Scientist: What is the target, and where does the binder sit?

Colleague: It is the damage-inducible protein DinB from Flavobacteriaceae. The site is a helical face near its C-terminus and a neighbouring loop. Every structure and binding effect here is computed, and none is measured.

Scientist: The target sequence is: MVKEIASRFREVFLDGTWVANTNYKKVLTNITWQEAKQKEFSANTIALLTFHVNYYVAGVLQVFEGGTLDIKDKFSFDAPEITSEKDWEILRNTLFENSKKLANCIEQLSKKELESIFVDEKYGSHYRNIEGIIEHSYYHLGQISLIKKMIDKTEN

The starting design, a 63-residue minibinder, is: SRKELFKALVEIVEEMEELGEYTLLPSPFVKGIAESVGVSEEEMRRLLEEAREYLEELRRRRQ

The two are predicted to dock like this:
């Protein structure tokens, strides 16, 4: 169970093909910074969605590393502006790096820890929260994938 | 536009099928696409099936 959910987590972000032959690393690496900031097809740009996904990954990672749960949904879209390819590379690579770290943390959980309460009873188990991140991340991967394909189909 | 959307959906299906038969379109992924377009998950799955049928027709014409 622990190794399986850690593997599913890695599939979403880094190396999976099972869901639509895609993952965050595959999609985002093929996106330029101009495409990432483009607003033509969505109010939430690819860059903004990437920030949003990383906000939750990083926030949960902080707890696994011994910190507090500081996530507030109202800040999940408070992204700095992307003004260069470097800015975009840092953002997407931060997501990949945080995802690797969190997957490693998940893999080190005991079965008992996986079933235990995450921070507070209202958040449920560690399993529920990890599953929630996987589901949330696939939701936005669908949006990112569509936006990218829409960009590719415009002739400019 | 609706034409651009359909072409995008065709590309998603085409990419999904590159590895063969063992890839999935699970509910969260489809829900994300559906939300961006303003339709239900059920309707988006219908549109994706239309895109798949279009791809099959194109493949038959190339034979």
């Amino acid at each position: 169970m622990v190794k399986e959910i850690a593997s599913r987590f890695r599939e979403v972000f880094l190396d999976g093909t099972w869901v639509a032959n895609t993952n965050y690393k595959k999609v985002l690496t093929n996106i330029t910074w101009q495409e990432a900031k483009q607003k033509e097809f969505s109010a939430n740009t690819i860059a903004l969605l990437t920030f949003h996904v990383n906000y939750y990954v990083a926030g949960v990672l902080q707890v696994f590393e011994g910190g507090t749960l500081d996530i507030k949904d109202k800040f999940s879209f408070d992204a700095p502006e992307i003004t260069s390819e470097k800015d975009w590379e840092i953002l997407r690579n931060t997501l990949f790096e945080n995802s690797k770290k969190l997957a490693n943390c998940i893999e080190q959980l005991s079965k008992k820890e996986l079933e235990s309460i995450f921070v507070d009873e209202k958040y449920g188990s560690h399993y529920r929260n990890i599953e929630g991140i996987i589901e949330h991340s696939y939701y936005h991967l669908g949006q990112i994938s569509l936006i990218k394909k829409m960009i590719d189909k415009t002739e400019n | 536009s609706r034409k651009e959307l359909f072409k995008a959906l065709v590309e998603i299906v085409e990419e999904m099928e590159e590895l063969g038969e063992y890839t999935l379109l699970p509910s969260p992924f489809v829900k994300g696409i559906a939300e961006s377009v303003g339709v239900s998950e059920e309707e988006m799955r219908r549109l994706l099936e239309e895109a798949r049928e279009y791809l099959e027709e194109l493949r038959r014409r190339r034979q």

Is binding preserved with the binder's glycine 32 to aspartate?

Colleague: No, it is predicted to fall sharply, with no reliable pose. Gly32, in the second helix, only grazes the target's Tyr139 and Gln143. There may be no room there for a side chain.

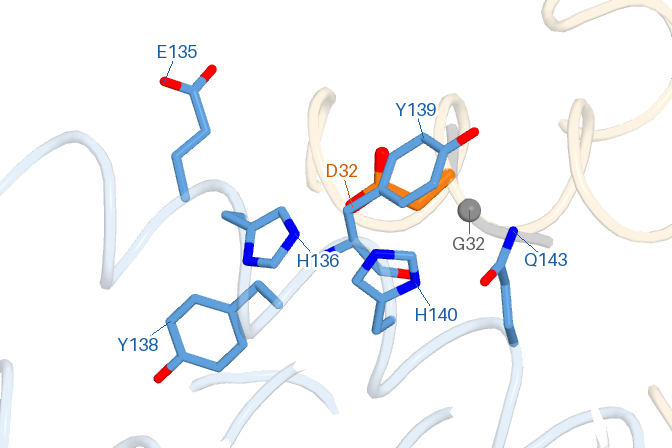
Glycine 32 to aspartate, overlaid on the earlier pose near Tyr139 and Gln143, with old side chains gray, new ones orange and target residues blue. Here and below, any dashes link polar atoms that lie close in one sampled model; the text goes by what most predictions agree on, which may be fewer bonds.

Scientist: Would you expect leucine 5 to isoleucine, isoleucine 12 to tyrosine, glutamate 15 to glutamine and leucine 24 to isoleucine to destabilise the complex?

Colleague: Yes, the prediction is far worse and the placement uncertain. The binder's Leu5 and Ile12 originally cover the target's Leu146, Glu15 pairs with target lysines, and Leu24 lies against the target's Trp18. Any of these substitutions could be responsible.

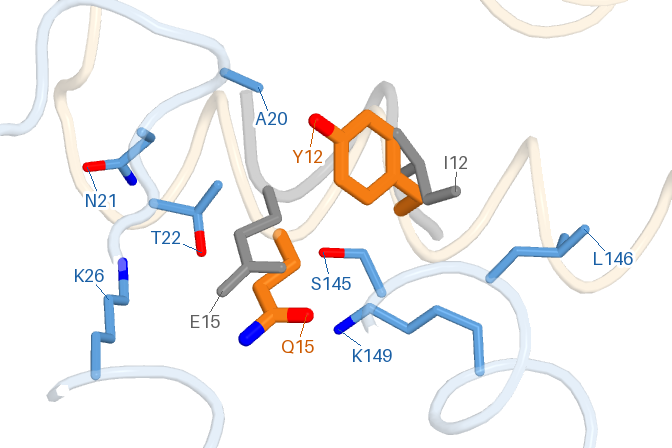
Glutamate 15 to glutamine and isoleucine 12 to tyrosine, overlaid on the earlier pose near Lys26, Leu146 and Lys149.

Scientist: Do lysine 7 to glutamine and isoleucine 12 to aspartate improve affinity?

Colleague: No, predicted affinity drops steeply, with no dependable pose. In the first helix, Lys7 touches the target's Lys153, and Ile12 its Leu146 and Lys149. Burying a carboxylate against leucine is plausibly costly, though neither substitution is tested alone.

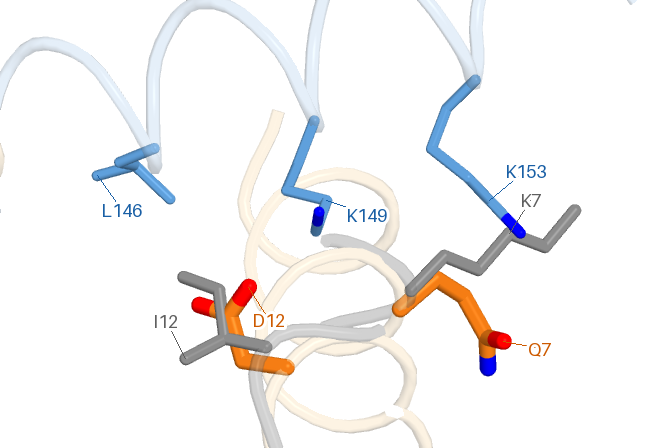
Isoleucine 12 to aspartate and lysine 7 to glutamine, with Leu146, Lys149 and Lys153.

Scientist: Is glycine 32 to glutamine likely to strengthen binding?

Colleague: No, it probably weakens it greatly, and the pose is unresolved. A neutral side chain fares badly too, suggesting that the trouble beside the target's Tyr139 and Gln143 is bulk more than charge.

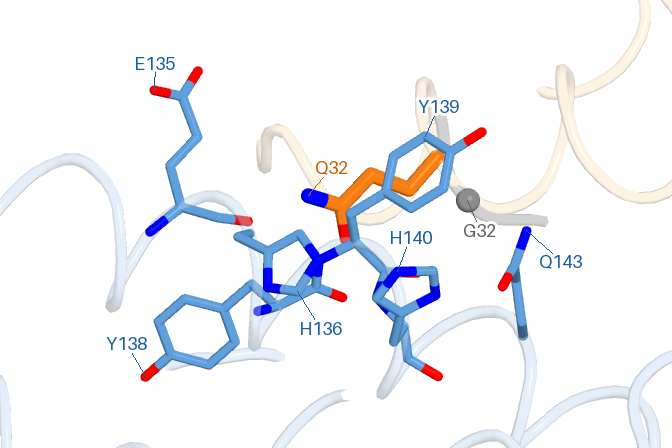
Glycine 32 to glutamine, overlaid on the earlier pose near Tyr139 and Gln143.

Scientist: Do leucine 5 to arginine and leucine 25 to phenylalanine give the target a stronger partner?

Colleague: No, a weaker one is predicted, without a settled pose. Leu5 rests on the target's Leu146 and Met150, and the loop residue Leu25 on its Ala20. Arginine may suit that greasy patch poorly, or the ring may crowd the loop.

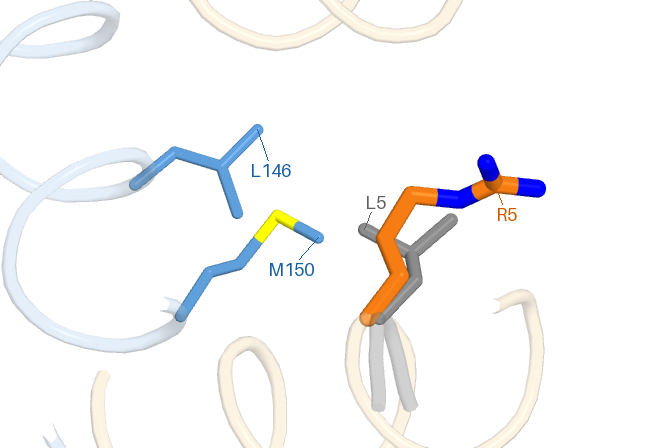
Leucine 5 to arginine, with Leu146 and Met150.

Scientist: Is the isoleucine 33 to valine candidate better than the incumbent?

Colleague: No, it is modelled as poorer, with uncertain placement. Ile33, in the second helix, fits against the target's Gly142 and Leu146. Glycine leaves a hollow in a helix surface, and valine may be too short to fill it.

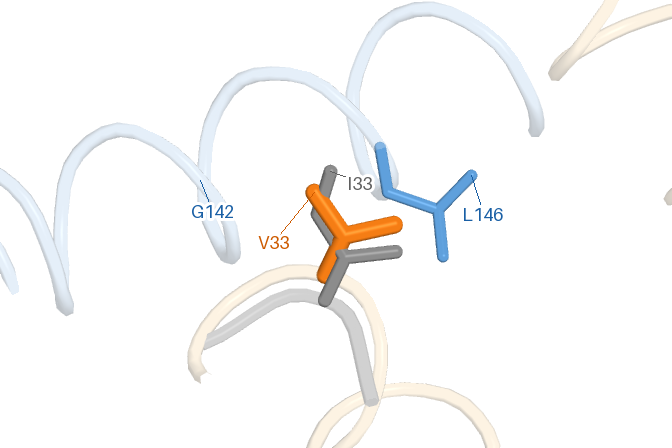
Isoleucine 33 to valine, with Gly142 and Leu146.

Scientist: Does binding survive glutamate 15 to serine?

Colleague: It is predicted to be reduced, and no convincing pose emerges. Glu15, in the first helix, forms salt bridges with the target's Lys26 and Lys149 and a hydrogen bond to its Asn21. Serine presumably lacks the charge and reach to serve those lysines.

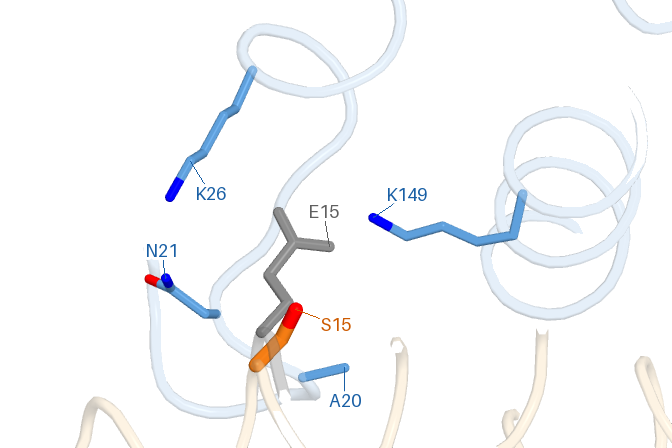
Glutamate 15 to serine, with Asn21, Lys26 and Lys149.

Scientist: Would alanine 8 to leucine, proline 28 to valine, isoleucine 33 to leucine and serine 36 to alanine destabilise the complex?

Colleague: Yes, probably severely, and the pose is unreliable. Ala8 sits against the target's Lys149 and Met150, where leucine might crowd. The others alter second-helix residues facing the target's Glu135, Gly142, Gln143 and Leu146, so blame cannot be assigned.

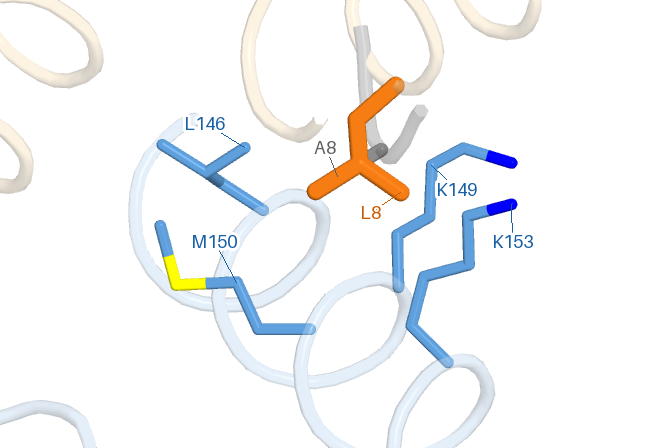
Alanine 8 to leucine, with Leu146, Lys149, Met150 and Lys153.

Scientist: Could you tell me whether isoleucine 33 to arginine improves affinity?

Colleague: No, computed affinity falls heavily, with no trustworthy pose. The target's Gly142 and Leu146 offer a nonpolar seat, probably a poor place for a long, charged side chain.

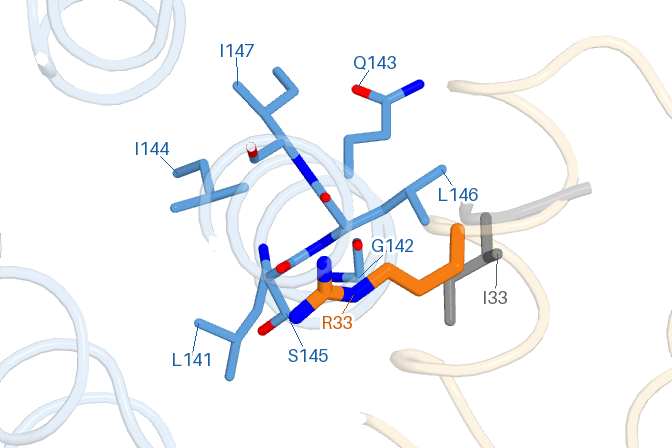
Isoleucine 33 to arginine, overlaid on the earlier pose near Gly142 and Leu146.

Scientist: Are alanine 8 to leucine, leucine 24 to isoleucine, proline 28 to alanine and glutamate 35 to asparagine likely to strengthen binding?

Colleague: No, they probably weaken it, leaving the pose in doubt. The original residues meet the target's Met150, Trp18, Glu135 and Tyr139, respectively. Leucine at binder position 8 again accompanies a loss, but the group could conceal helpful substitutions.

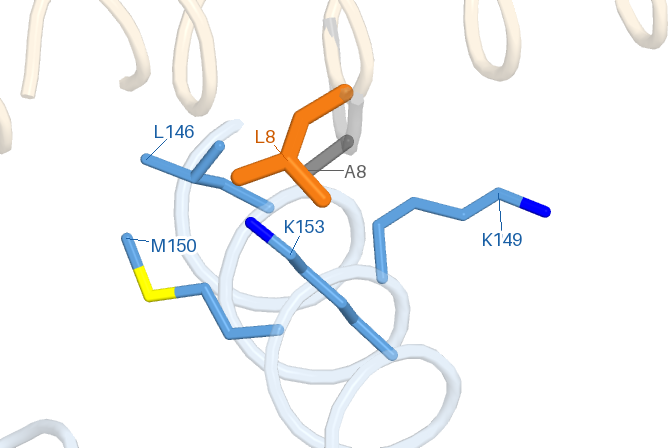
Alanine 8 to leucine, with Leu146, Lys149, Met150 and Lys153.

Scientist: Do alanine 8 to phenylalanine, glutamate 11 to lysine, glutamate 18 to lysine and tyrosine 22 to phenylalanine make a stronger partner?

Colleague: No, a much weaker one is predicted, with no firm placement. Glu11 originally forms a salt bridge with the target's Lys153, so reversing its charge could bring repulsion. Added bulk at position 8 is another suspect. The binder's Glu18 only brushes the target's Asn21, while Tyr22 leans on its Trp18.

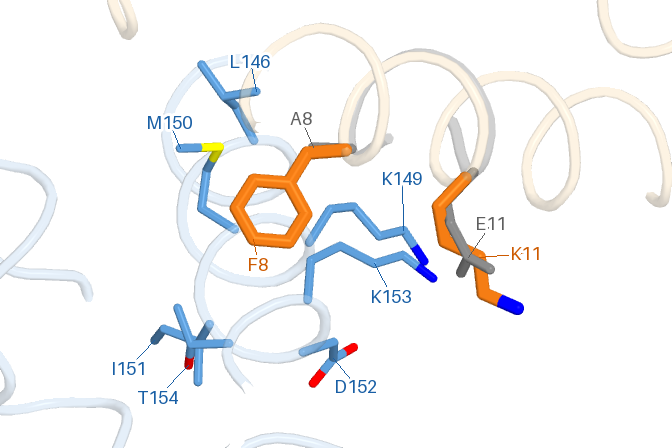
Alanine 8 to phenylalanine and glutamate 11 to lysine, overlaid on the earlier pose near Lys149, Met150 and Lys153.

Scientist: Is the leucine 24 to valine version a better binder?

Colleague: Yes, it is predicted to be better, and it becomes the incumbent. This loop residue keeps its backbone hydrogen bonds to the target's Trp18 and Ala20 and its packing on Trp18, and now also meets Val19. Valine favours an extended backbone, which may steady this strand-like pairing. Isoleucine shares that tendency, but appears only in mixed candidates.

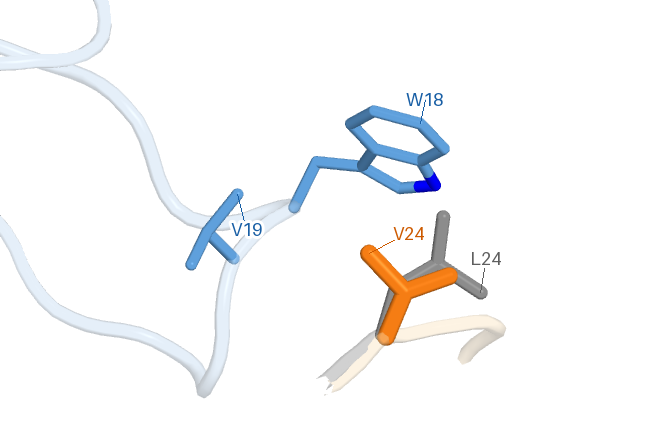
Leucine 24 to valine, with Trp18 and Val19.

Scientist: With Val24 in place, is binding preserved with alanine 8 to glutamine?

Colleague: No, the predicted loss is large. Glutamine still touches the target's Lys149 and Met150, but the binder's Leu5 leaves Leu146 and Met150, and its Lys7 leaves Lys153. Despite new contacts farther along, the longer side chain seems to prise away the start of the first helix.

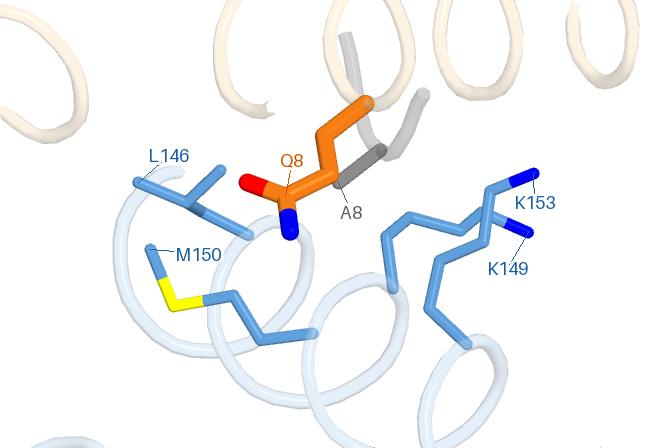
Alanine 8 to glutamine, with Leu146, Lys149, Met150 and Lys153.

Scientist: Would you expect lysine 7 to glutamate, proline 28 to alanine, glutamate 35 to asparagine and serine 36 to valine to destabilise the complex?

Colleague: No, it is likely stabilised, and all four carry forward. Glu7 puts a negative charge beside the target's Lys153. Ala28 adds the target's Tyr138 and Tyr139 to proline's contact with Glu135. Asn35 keeps a hydrogen bond to the target's Gln143 and adds one to Tyr139. Val36 nestles against Gln143, Leu146 and Ile147, where serine hardly made contact.

Elsewhere, the binder's Glu11 gains a salt bridge to Lys149, while its Glu15 loses the one to Lys26 and Val24 leaves Val19. Better charge matching and packing may both help, but no substitution earns individual credit.

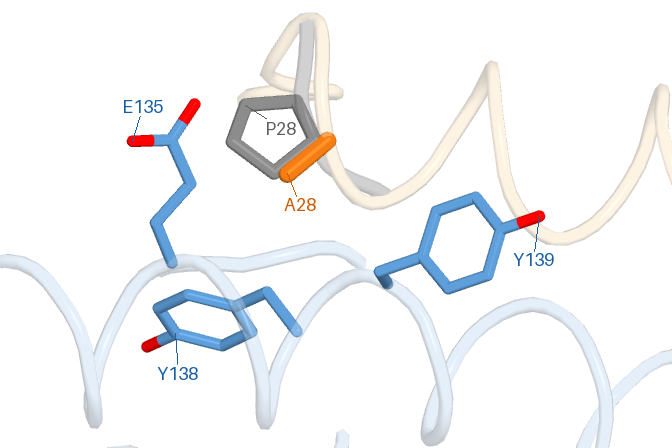
Proline 28 to alanine, with Glu135, Tyr138 and Tyr139.

Scientist: Does alanine 8 to tyrosine improve affinity?

Colleague: No, predicted affinity drops. Alanine now touches only the target's Lys149, whereas tyrosine also reaches Leu146, Met150 and Lys153. However, the binder's Glu4 loses Lys153, Leu5 loses Met150 and Leu19 loses Thr17. The ring apparently gains contacts at its neighbours' expense.

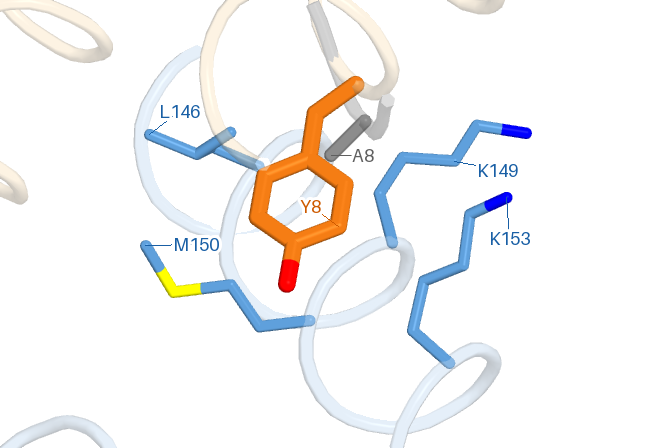
Alanine 8 to tyrosine, with Leu146, Lys149, Met150 and Lys153.

Scientist: Are alanine 8 to phenylalanine, leucine 19 to glutamine, valine 24 to phenylalanine and lysine 31 to valine likely to strengthen binding?

Colleague: No, they probably weaken it greatly, with no credible pose. In the incumbent, Leu19 lies on the target's Thr17 and Asn21, and Lys31 on its Tyr139. Those contacts may suffer, or the rings may crowd the target's Lys149 and Trp18.

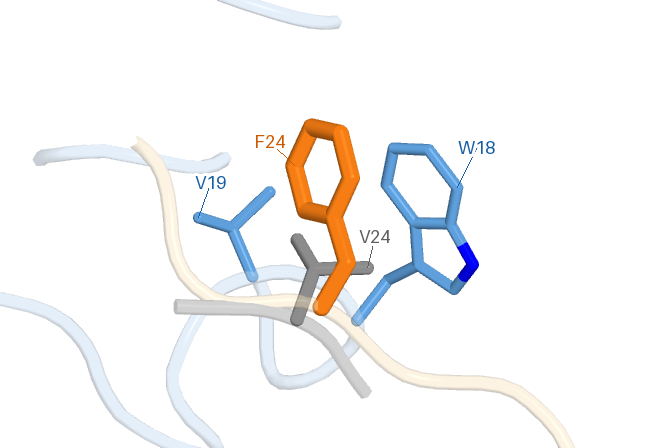
Valine 24 to phenylalanine, with Trp18 and Val19.

Scientist: Does valine 36 to lysine give the target a stronger partner?

Colleague: No, a far weaker one is predicted, and its position is uncertain. Val36 fits against the target's Gln143, Leu146 and Ile147. That largely hydrophobic patch probably accommodates lysine's length and charge badly.

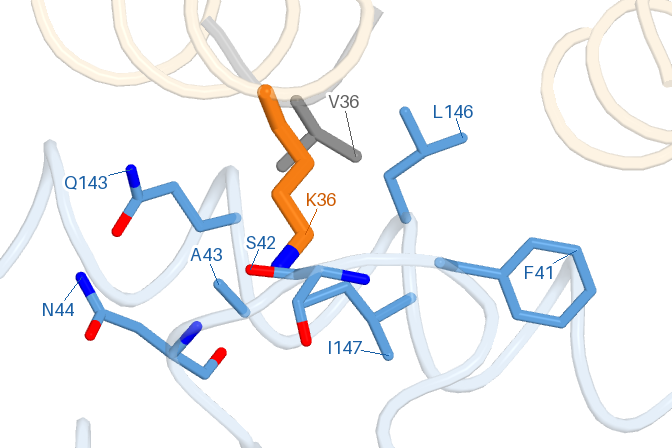
Valine 36 to lysine, overlaid on the earlier pose near Gln143, Leu146 and Ile147.

Scientist: Is the candidate with serine 27 to aspartate and valine 37 to alanine better than the incumbent?

Colleague: Yes, it is modelled as better, and both substitutions are kept. Position 27 has no stable target contact before or after, and position 37 only skims the target's Leu146 either way. The binder's Pro26 gains Tyr138 while Ala28 loses Glu135. The contacts do not really explain the gain, though aspartate might stabilise the start of the second helix.

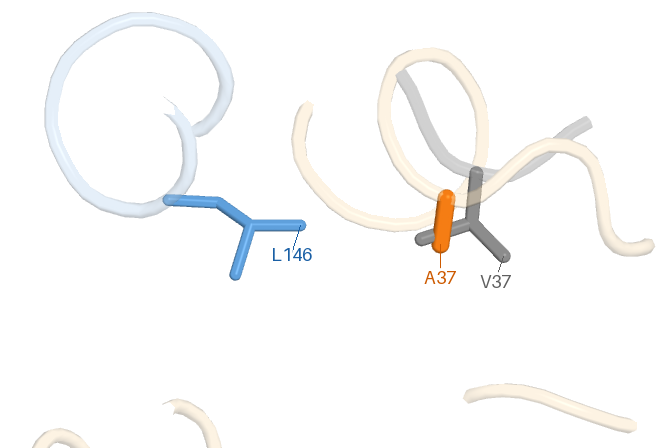
Valine 37 to alanine, with Leu146.

Scientist: Is binding preserved with alanine 8 to glutamine and isoleucine 33 to leucine?

Colleague: Yes, it is predicted to be essentially preserved, so the incumbent stays. Gln8 extends beyond the target's Lys149 to Leu146, Met150 and Lys153, while Leu33 keeps Gly142 but loses Leu146. The binder's Leu5 again leaves Met150. Glutamine's earlier cost evidently depends on its surroundings, though either Leu33 or the intervening substitutions could explain the difference.

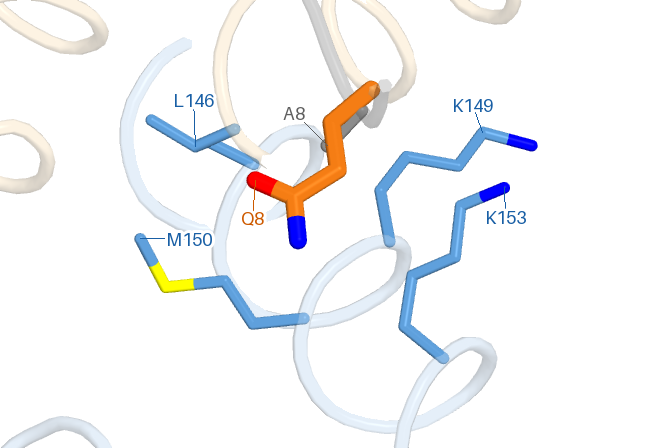
Alanine 8 to glutamine, with Leu146, Lys149, Met150 and Lys153.

Scientist: Which design is best overall?

Colleague: The one carrying Glu7, Val24, Asp27, Ala28, Asn35, Val36 and Ala37. It is predicted to bind far better than the start, with a confidently modelled interface.

Its sequence is: SRKELFEALVEIVEEMEELGEYTVLPDAFVKGIANVAGVSEEEMRRLLEEAREYLEELRRRRQ

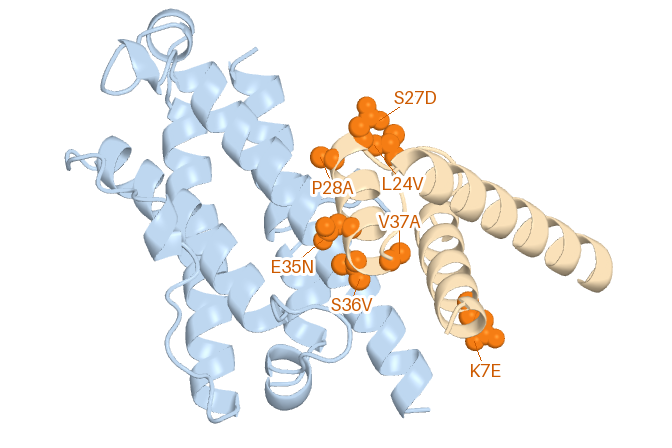
The final complex, with the target pale blue, the binder pale orange and side chains that differ from the start as orange spheres.

Scientist: So what does this target want from a binder?

Colleague: The predictions favour hydrophobic side chains at binder positions 5, 12, 33 and 36 around the target's Leu146, with Phe29 against its Leu141 and Gly142. They favour glutamates at binder positions 11 and 15, and perhaps 7, facing the target's Lys149 and Lys153. In the binder's loop, they favour valine at 24, its backbone paired with the target's Trp18 and Ala20. Ala28 and Asn35 appear to suit the target's tyrosines and Gln143, though their support comes only as part of a group.

They favour keeping binder position 32 as glycine and position 8 small, since larger residues there at best break even. They disfavour shortening the binder's Ile33, removing Glu15's charge, and placing charged side chains at 33 or 36, against the target's hydrophobic face.